# Reading an antibody interface on a Chloroflexota glutaredoxin domain

The surface this antibody covers combines helix, strand and loop, with nonpolar side chains lying among charged and polar ones. It belongs to a glutaredoxin domain-containing protein from Chloroflexota, and the binder is an Fv made of heavy (HC) and light (LC) variable domains. Every structure and change in binding described here comes from computation, with nothing measured.

Target sequence: MINETLEPIIMYKSTTCPHSWSVERWLKSKNINTTFINIDKEPGARAVVQSLNNGYASVPTLIFPDGTQLTEPSFRQLRHKLGIQSPTLSQRLKGLFGR

Starting antibody: VH: EVKLEESGGGLVQPGGSMKLSCAASGFTFRNYAMDWVRQSPEKGLEWVAEIESKANKYAIHYAESVKGRFTVSRDDSKSSVYLQMNSLRAEDTGIYYCSGPAYEYWGQGTLVTVSA VL: QVVLTQSPGIMSASPGEKVTITCSASSSSYLHYWFQQKPGTSPKLWIYSTRLLASGVPARFRGSGSGTSYSLTISRMEAEDAATYYCQQAKDGTVTFGGGTKLEIK

Numbering runs sequentially along each chain and follows no antibody scheme. Binder residues are marked HC or LC, and unmarked residues belong to the target. Each design edits the running best, which at first is the starting antibody.

## 1. A glutamine in CDR-L2

What happens when LC leucine 52 goes to glutamine? The result is a large predicted loss. LC Leu52 rests against Ile63 and Gly67, whereas the glutamine design has no reliable pose. A polar amide is probably a poor partner for this nonpolar patch.

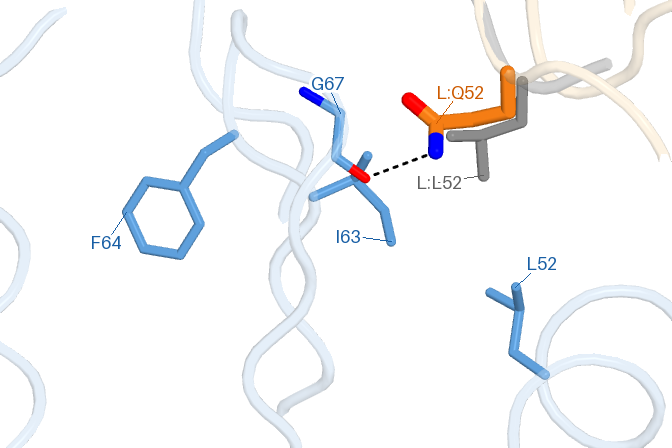
LC leucine 52 to glutamine is shown near target Leu52, Ile63, Phe64 and Gly67, with the old side chain gray, the new one orange and target residues blue. The close-ups each come from a single predicted structure, whose polar contacts are dashed; only those that persist from model to model count as bonds in the text.

## 2. CDR-H1 and CDR-L3 together

How does HC tyrosine 32 to serine fare alongside LC aspartate 92 to valine? Predicted binding is sharply reduced. HC Tyr32 lies against Gln50, and LC Asp92 makes a backbone hydrogen bond with Glu42 despite their like charges. Valine would remove that repulsion, but the edited complex cannot be placed with confidence, and neither edit can be blamed from this design alone.

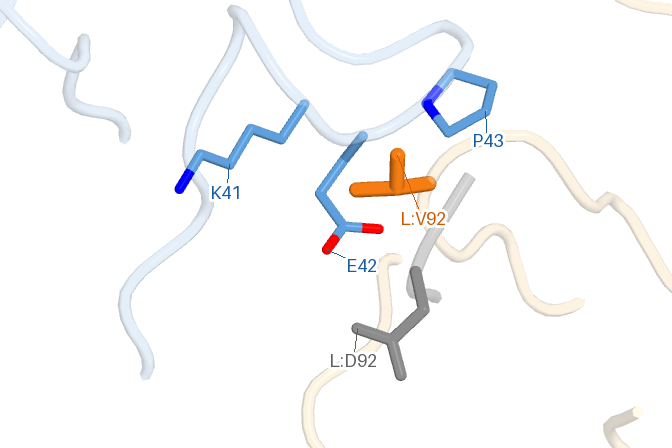
LC aspartate 92 to valine is shown beside Lys41, Glu42 and Pro43.

## 3. CDR-H2 and CDR-L3 together

What follows from HC tyrosine 58 to glycine with LC alanine 90 to threonine? This design ranks better and becomes the running best. HC position 58 has no lasting target contact either way. LC Ala90 only grazes Glu42 and Pro43, while the larger threonine packs against Pro43, and LC Arg51 gains contact with Phe64. Fuller packing is a plausible cause, though the edits share the credit here.

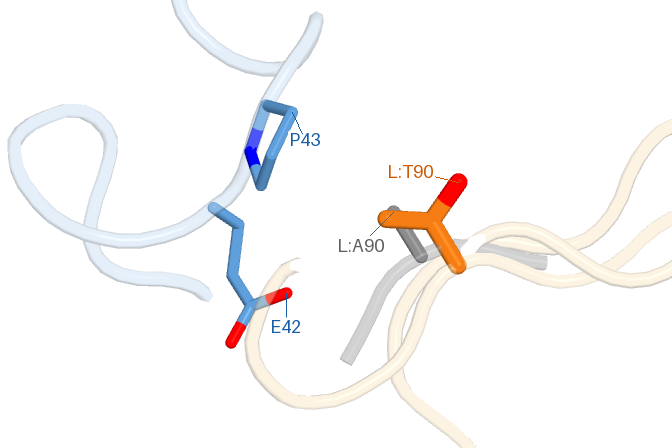
LC alanine 90 to threonine is shown with Glu42 and Pro43.

## 4. An isoleucine in CDR-H1

Does HC methionine 34 to isoleucine matter? Predicted binding is essentially unchanged, and the edit is not kept. Both side chains are nonpolar and neither holds a contact with the target, so the interface probably has little to respond to.

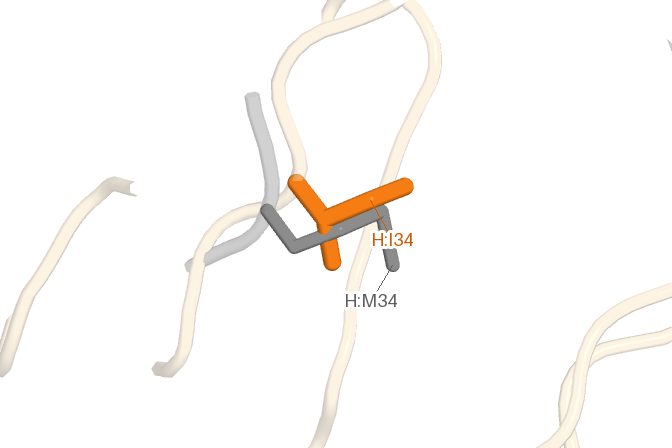
HC methionine 34 to isoleucine is shown, with no target residue near enough to draw.

## 5. CDR-L1 and CDR-L2 together

Where do LC leucine 31 to methionine and LC serine 49 to aspartate take the design? It ranks far worse, with no dependable pose. LC Leu31 packs against Tyr12, Ile37 and Ala45, and LC Ser49 hydrogen-bonds to Tyr12. Both edits thus alter the surroundings of one target ring, and either the more flexible chain or the new charge could be responsible.

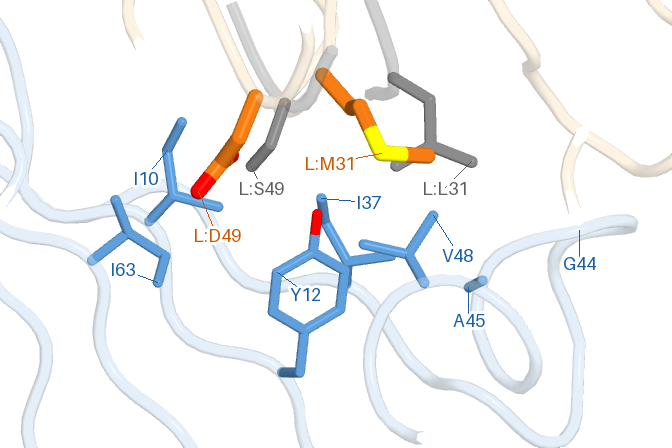
LC leucine 31 to methionine and serine 49 to aspartate are laid onto the earlier pose, among Ile10, Tyr12, Ile37, Gly44, Ala45, Val48 and Ile63.

## 6. CDR-L2 and CDR-L3 together

What about LC serine 49 to leucine with LC glycine 93 to asparagine? The pair is expected to reduce affinity greatly, and the pose becomes uncertain. Leucine lacks the hydroxyl that LC Ser49 offers Tyr12, while asparagine adds a side chain where LC Gly93 just brushes Glu42 and Pro43. Crowding is possible at either site.

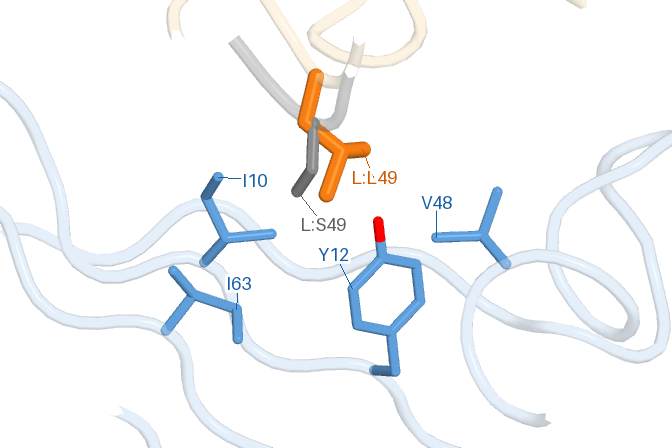
LC serine 49 to leucine is shown among Ile10, Tyr12, Val48 and Ile63.

## 7. An amide in CDR-H3

What does HC glutamate 104 to glutamine do? It brings a predicted gain and joins the running best. The glutamate makes no steady contact, and the glutamine lightly touches Ser51. So faint a contact explains little, and removing the negative charge may matter more.

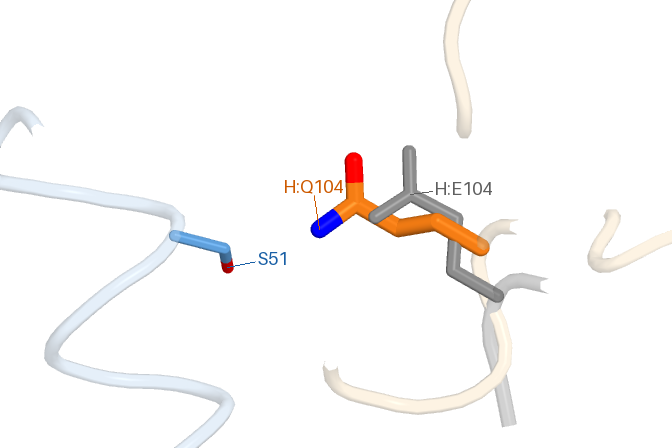
HC glutamate 104 to glutamine is shown near Ser51.

## 8. A valine in CDR-L2

How does LC leucine 52 to valine compare? Predicted binding is greatly improved, making this the running best. The leucine touches Ile63 and Gly67, while the valine packs against Ile63 and the target's own Leu52. LC Tyr48 gains Ser51, and LC Arg51 picks up Gly67. Meanwhile HC Asn31 loses its backbone hydrogen bond with Gln50, and HC Glu50 lets go of Pro43 and Gly44.

Valine is shorter than leucine and, unlike glutamine, nonpolar. It may let the light chain settle closer, outweighing the heavy chain's lost contacts.

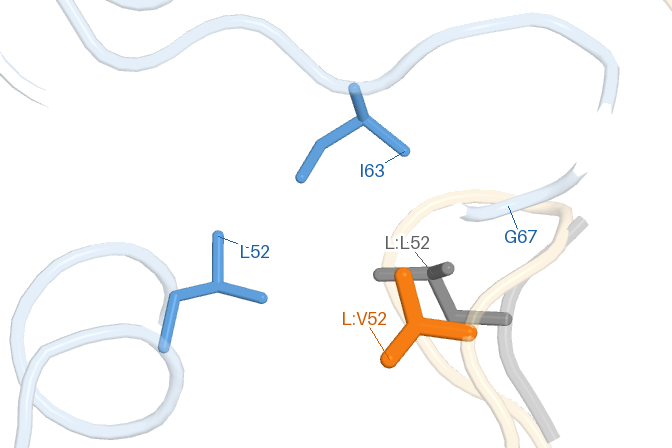
LC leucine 52 to valine is shown with target Leu52, Ile63 and Gly67.

## 9. An aspartate in CDR-L2

What does LC serine 49 to aspartate do alone? It is predicted to be very harmful. The serine's hydrogen bond to Tyr12 gives way to a complex with no trustworthy pose. A larger, charged group probably fits badly among the nonpolar residues here, which could account for design 5 without involving the methionine.

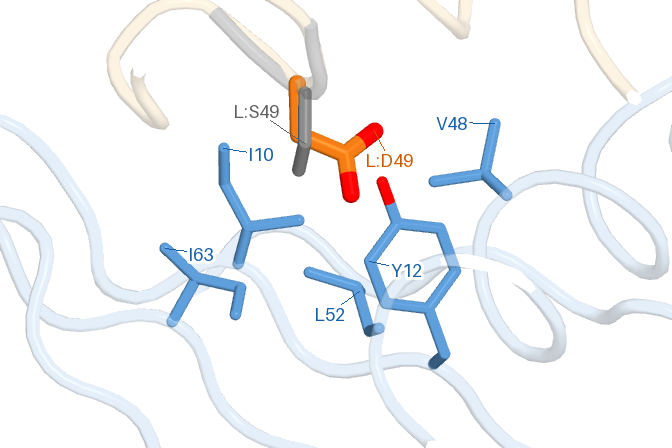
LC serine 49 to aspartate is laid onto the earlier pose, near target Ile10, Tyr12, Val48, Leu52 and Ile63.

## 10. A serine in CDR-H1

And HC tyrosine 32 to serine by itself? The edit is predicted to be harmless, though it is not kept. The ring packs on Gln50 and the serine makes no steady contact, so that packing seems dispensable. Suspicion for design 2 shifts to LC Val92, although the running best has changed since then.

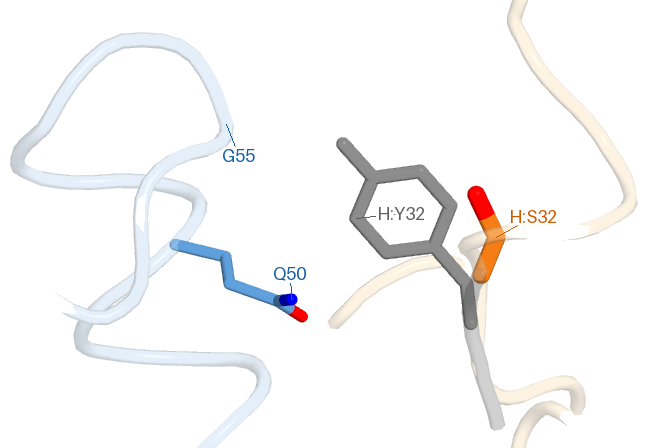
HC tyrosine 32 to serine is shown with Gln50 and Gly55.

## 11. An alanine in CDR-L3

What comes of returning LC threonine 90 to alanine? The design ranks worse, so threonine stays. By now the threonine only skims Glu42 and Pro43, and alanine has no steady contact. LC Tyr48 also loses Val48 and Ser51, while HC Asn31, HC Tyr32 and HC Asn56 gain contacts with Gln50, Gly55 and Arg46, respectively. This supports a role for threonine in design 3, perhaps through how it seats the light chain.

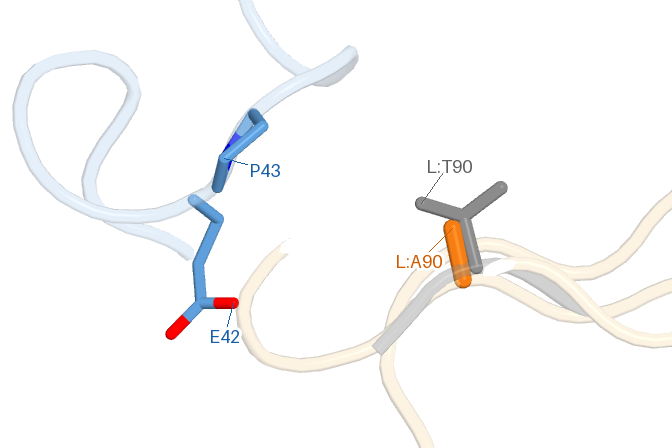
LC threonine 90 to alanine is shown beside Glu42 and Pro43.

## 12. An aspartate in CDR-L3

How does the interface respond to LC glycine 93 to aspartate? A steep predicted loss follows, and no reliable pose emerges. The glycine sits at the edge of Glu42 and Pro43. Aspartate may be repelled by Glu42, or the loop may need glycine's small size and flexibility, which would also fit the asparagine in design 6.

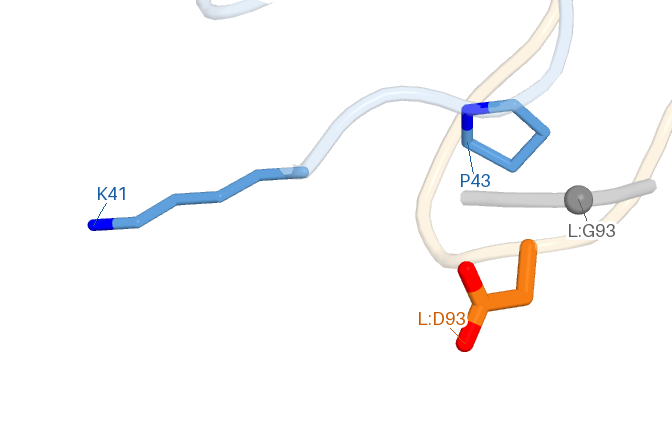
LC glycine 93 to aspartate is shown near Lys41 and Pro43.

## 13. An asparagine in CDR-L2

What happens with LC serine 49 to asparagine? Predicted binding is again heavily reduced, with the pose unresolved. Asparagine is neutral and could in principle replace the serine's hydrogen bond to Tyr12, so charge alone cannot explain the pattern. Aspartate, leucine and asparagine are all larger than serine, suggesting a tight space suited to a small hydroxyl.

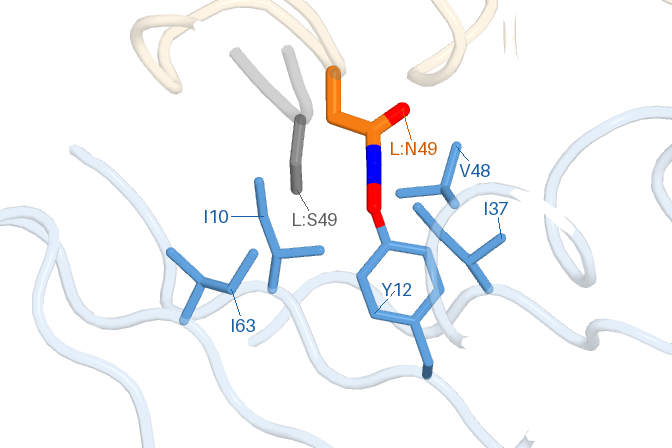
LC serine 49 to asparagine is shown among Ile10, Tyr12, Ile37, Val48 and Ile63.

## 14. CDR-H1 and CDR-L1 together

What is the effect of HC tyrosine 32 to asparagine with LC tyrosine 30 to arginine? Predicted binding is about the same, and neither edit is kept. HC Asn32 only grazes Gln50, where the tyrosine packs. LC Tyr30 lies against Ile37 and Glu42, while arginine retains just Glu42, with no salt bridge evident. Both positions appear tolerant, unless opposing effects cancel.

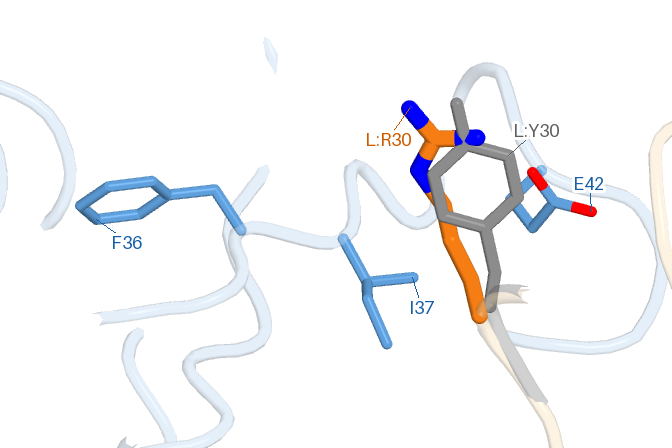
LC tyrosine 30 to arginine is shown with Phe36, Ile37 and Glu42.

## 15. A tyrosine in CDR-H2

Does HC asparagine 56 to tyrosine change the ranking? It leaves predicted binding about level, so the running best stands. The asparagine now scarcely reaches Arg46, whereas tyrosine packs against it and HC Glu52 regains a salt bridge to it. Aromatic rings often pair well with arginine, but these added contacts bring no evident benefit.

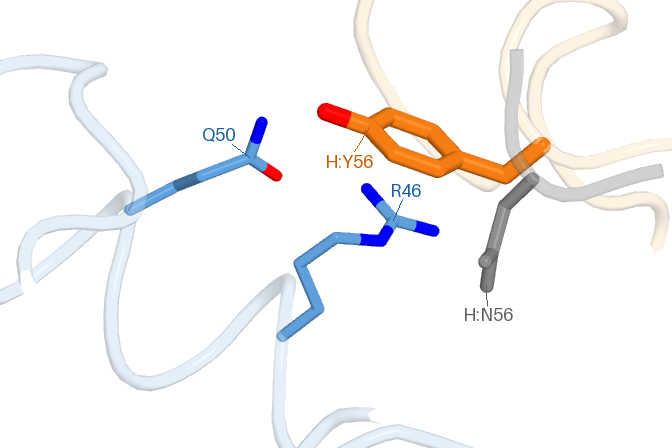
HC asparagine 56 to tyrosine is shown with Arg46 and Gln50.

## 16. CDR-H3 and CDR-L2 together

What do HC glutamine 104 to lysine and LC threonine 50 to valine produce? Together they are expected to enhance affinity, and both are kept. HC Gln104 by now hydrogen-bonds to Ser51, while lysine has no steady contact. LC Thr50 only brushes Ile10, but valine, with a methyl in place of the hydroxyl, packs against it. LC Tyr30 moves from Glu42 to Pro8 and Ile10, and LC Ser66 leaves Pro8. Better nonpolar packing is a reasonable inference, though the lysine may contribute too.

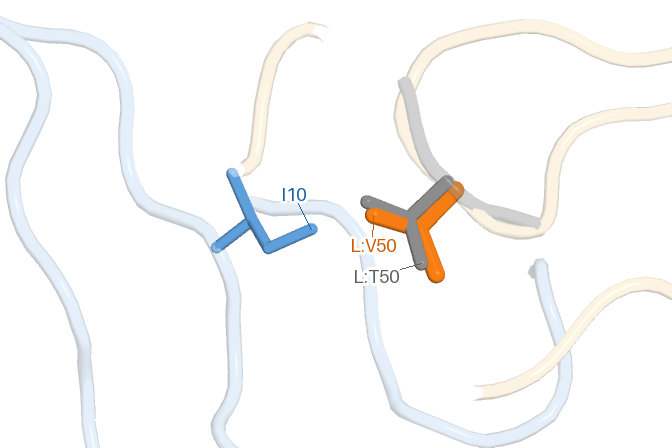
LC threonine 50 to valine is shown beside Ile10.

## What this target asks of a binder

Design 16 is the overall best, ranking far better than the start with a confidently predicted interface. It carries HC Gly58, HC Lys104, LC Val50, LC Val52 and LC Thr90.

Final antibody: VH: EVKLEESGGGLVQPGGSMKLSCAASGFTFRNYAMDWVRQSPEKGLEWVAEIESKANKGAIHYAESVKGRFTVSRDDSKSSVYLQMNSLRAEDTGIYYCSGPAYKYWGQGTLVTVSA VL: QVVLTQSPGIMSASPGEKVTITCSASSSSYLHYWFQQKPGTSPKLWIYSVRVLASGVPARFRGSGSGTSYSLTISRMEAEDAATYYCQQTKDGTVTFGGGTKLEIK

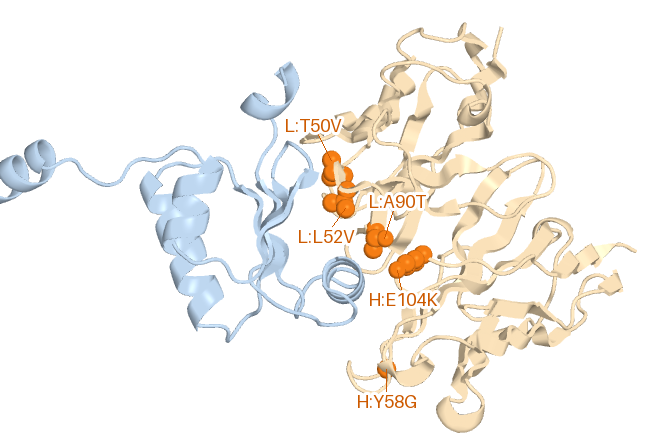
The whole final complex shows the target in pale blue, the binder in pale orange and side chains that differ from the start as orange spheres.

The predictions favor an interface carried mainly by the light chain, especially CDR-L2. They prefer a small hydroxyl at LC 49 for Tyr12 and a compact nonpolar side chain at LC 52 for target Leu52 and Ile63. Valine at LC 50 suits Ile10, although it is tested only in a pair.

Around these, LC Arg51 forms a salt bridge with Glu7 and hydrogen bonds to the backbone of Pro8 and Ile63, LC Tyr48 covers Val48, Ser51 and target Leu52, and LC Leu31 rests on Tyr12. None is edited alone, so their importance is inferred from contacts.

Near Glu42 and Pro43, the predictions favor threonine over alanine at LC 90, glycine at LC 93 and, less certainly, aspartate at LC 92. They prefer glutamine to glutamate at HC 104, where lysine also appears in the best design, and respond little to the edits at HC 32, 34 and 56. They argue most strongly against a larger residue at LC 49, a polar amide at LC 52 and an acidic side chain at LC 93.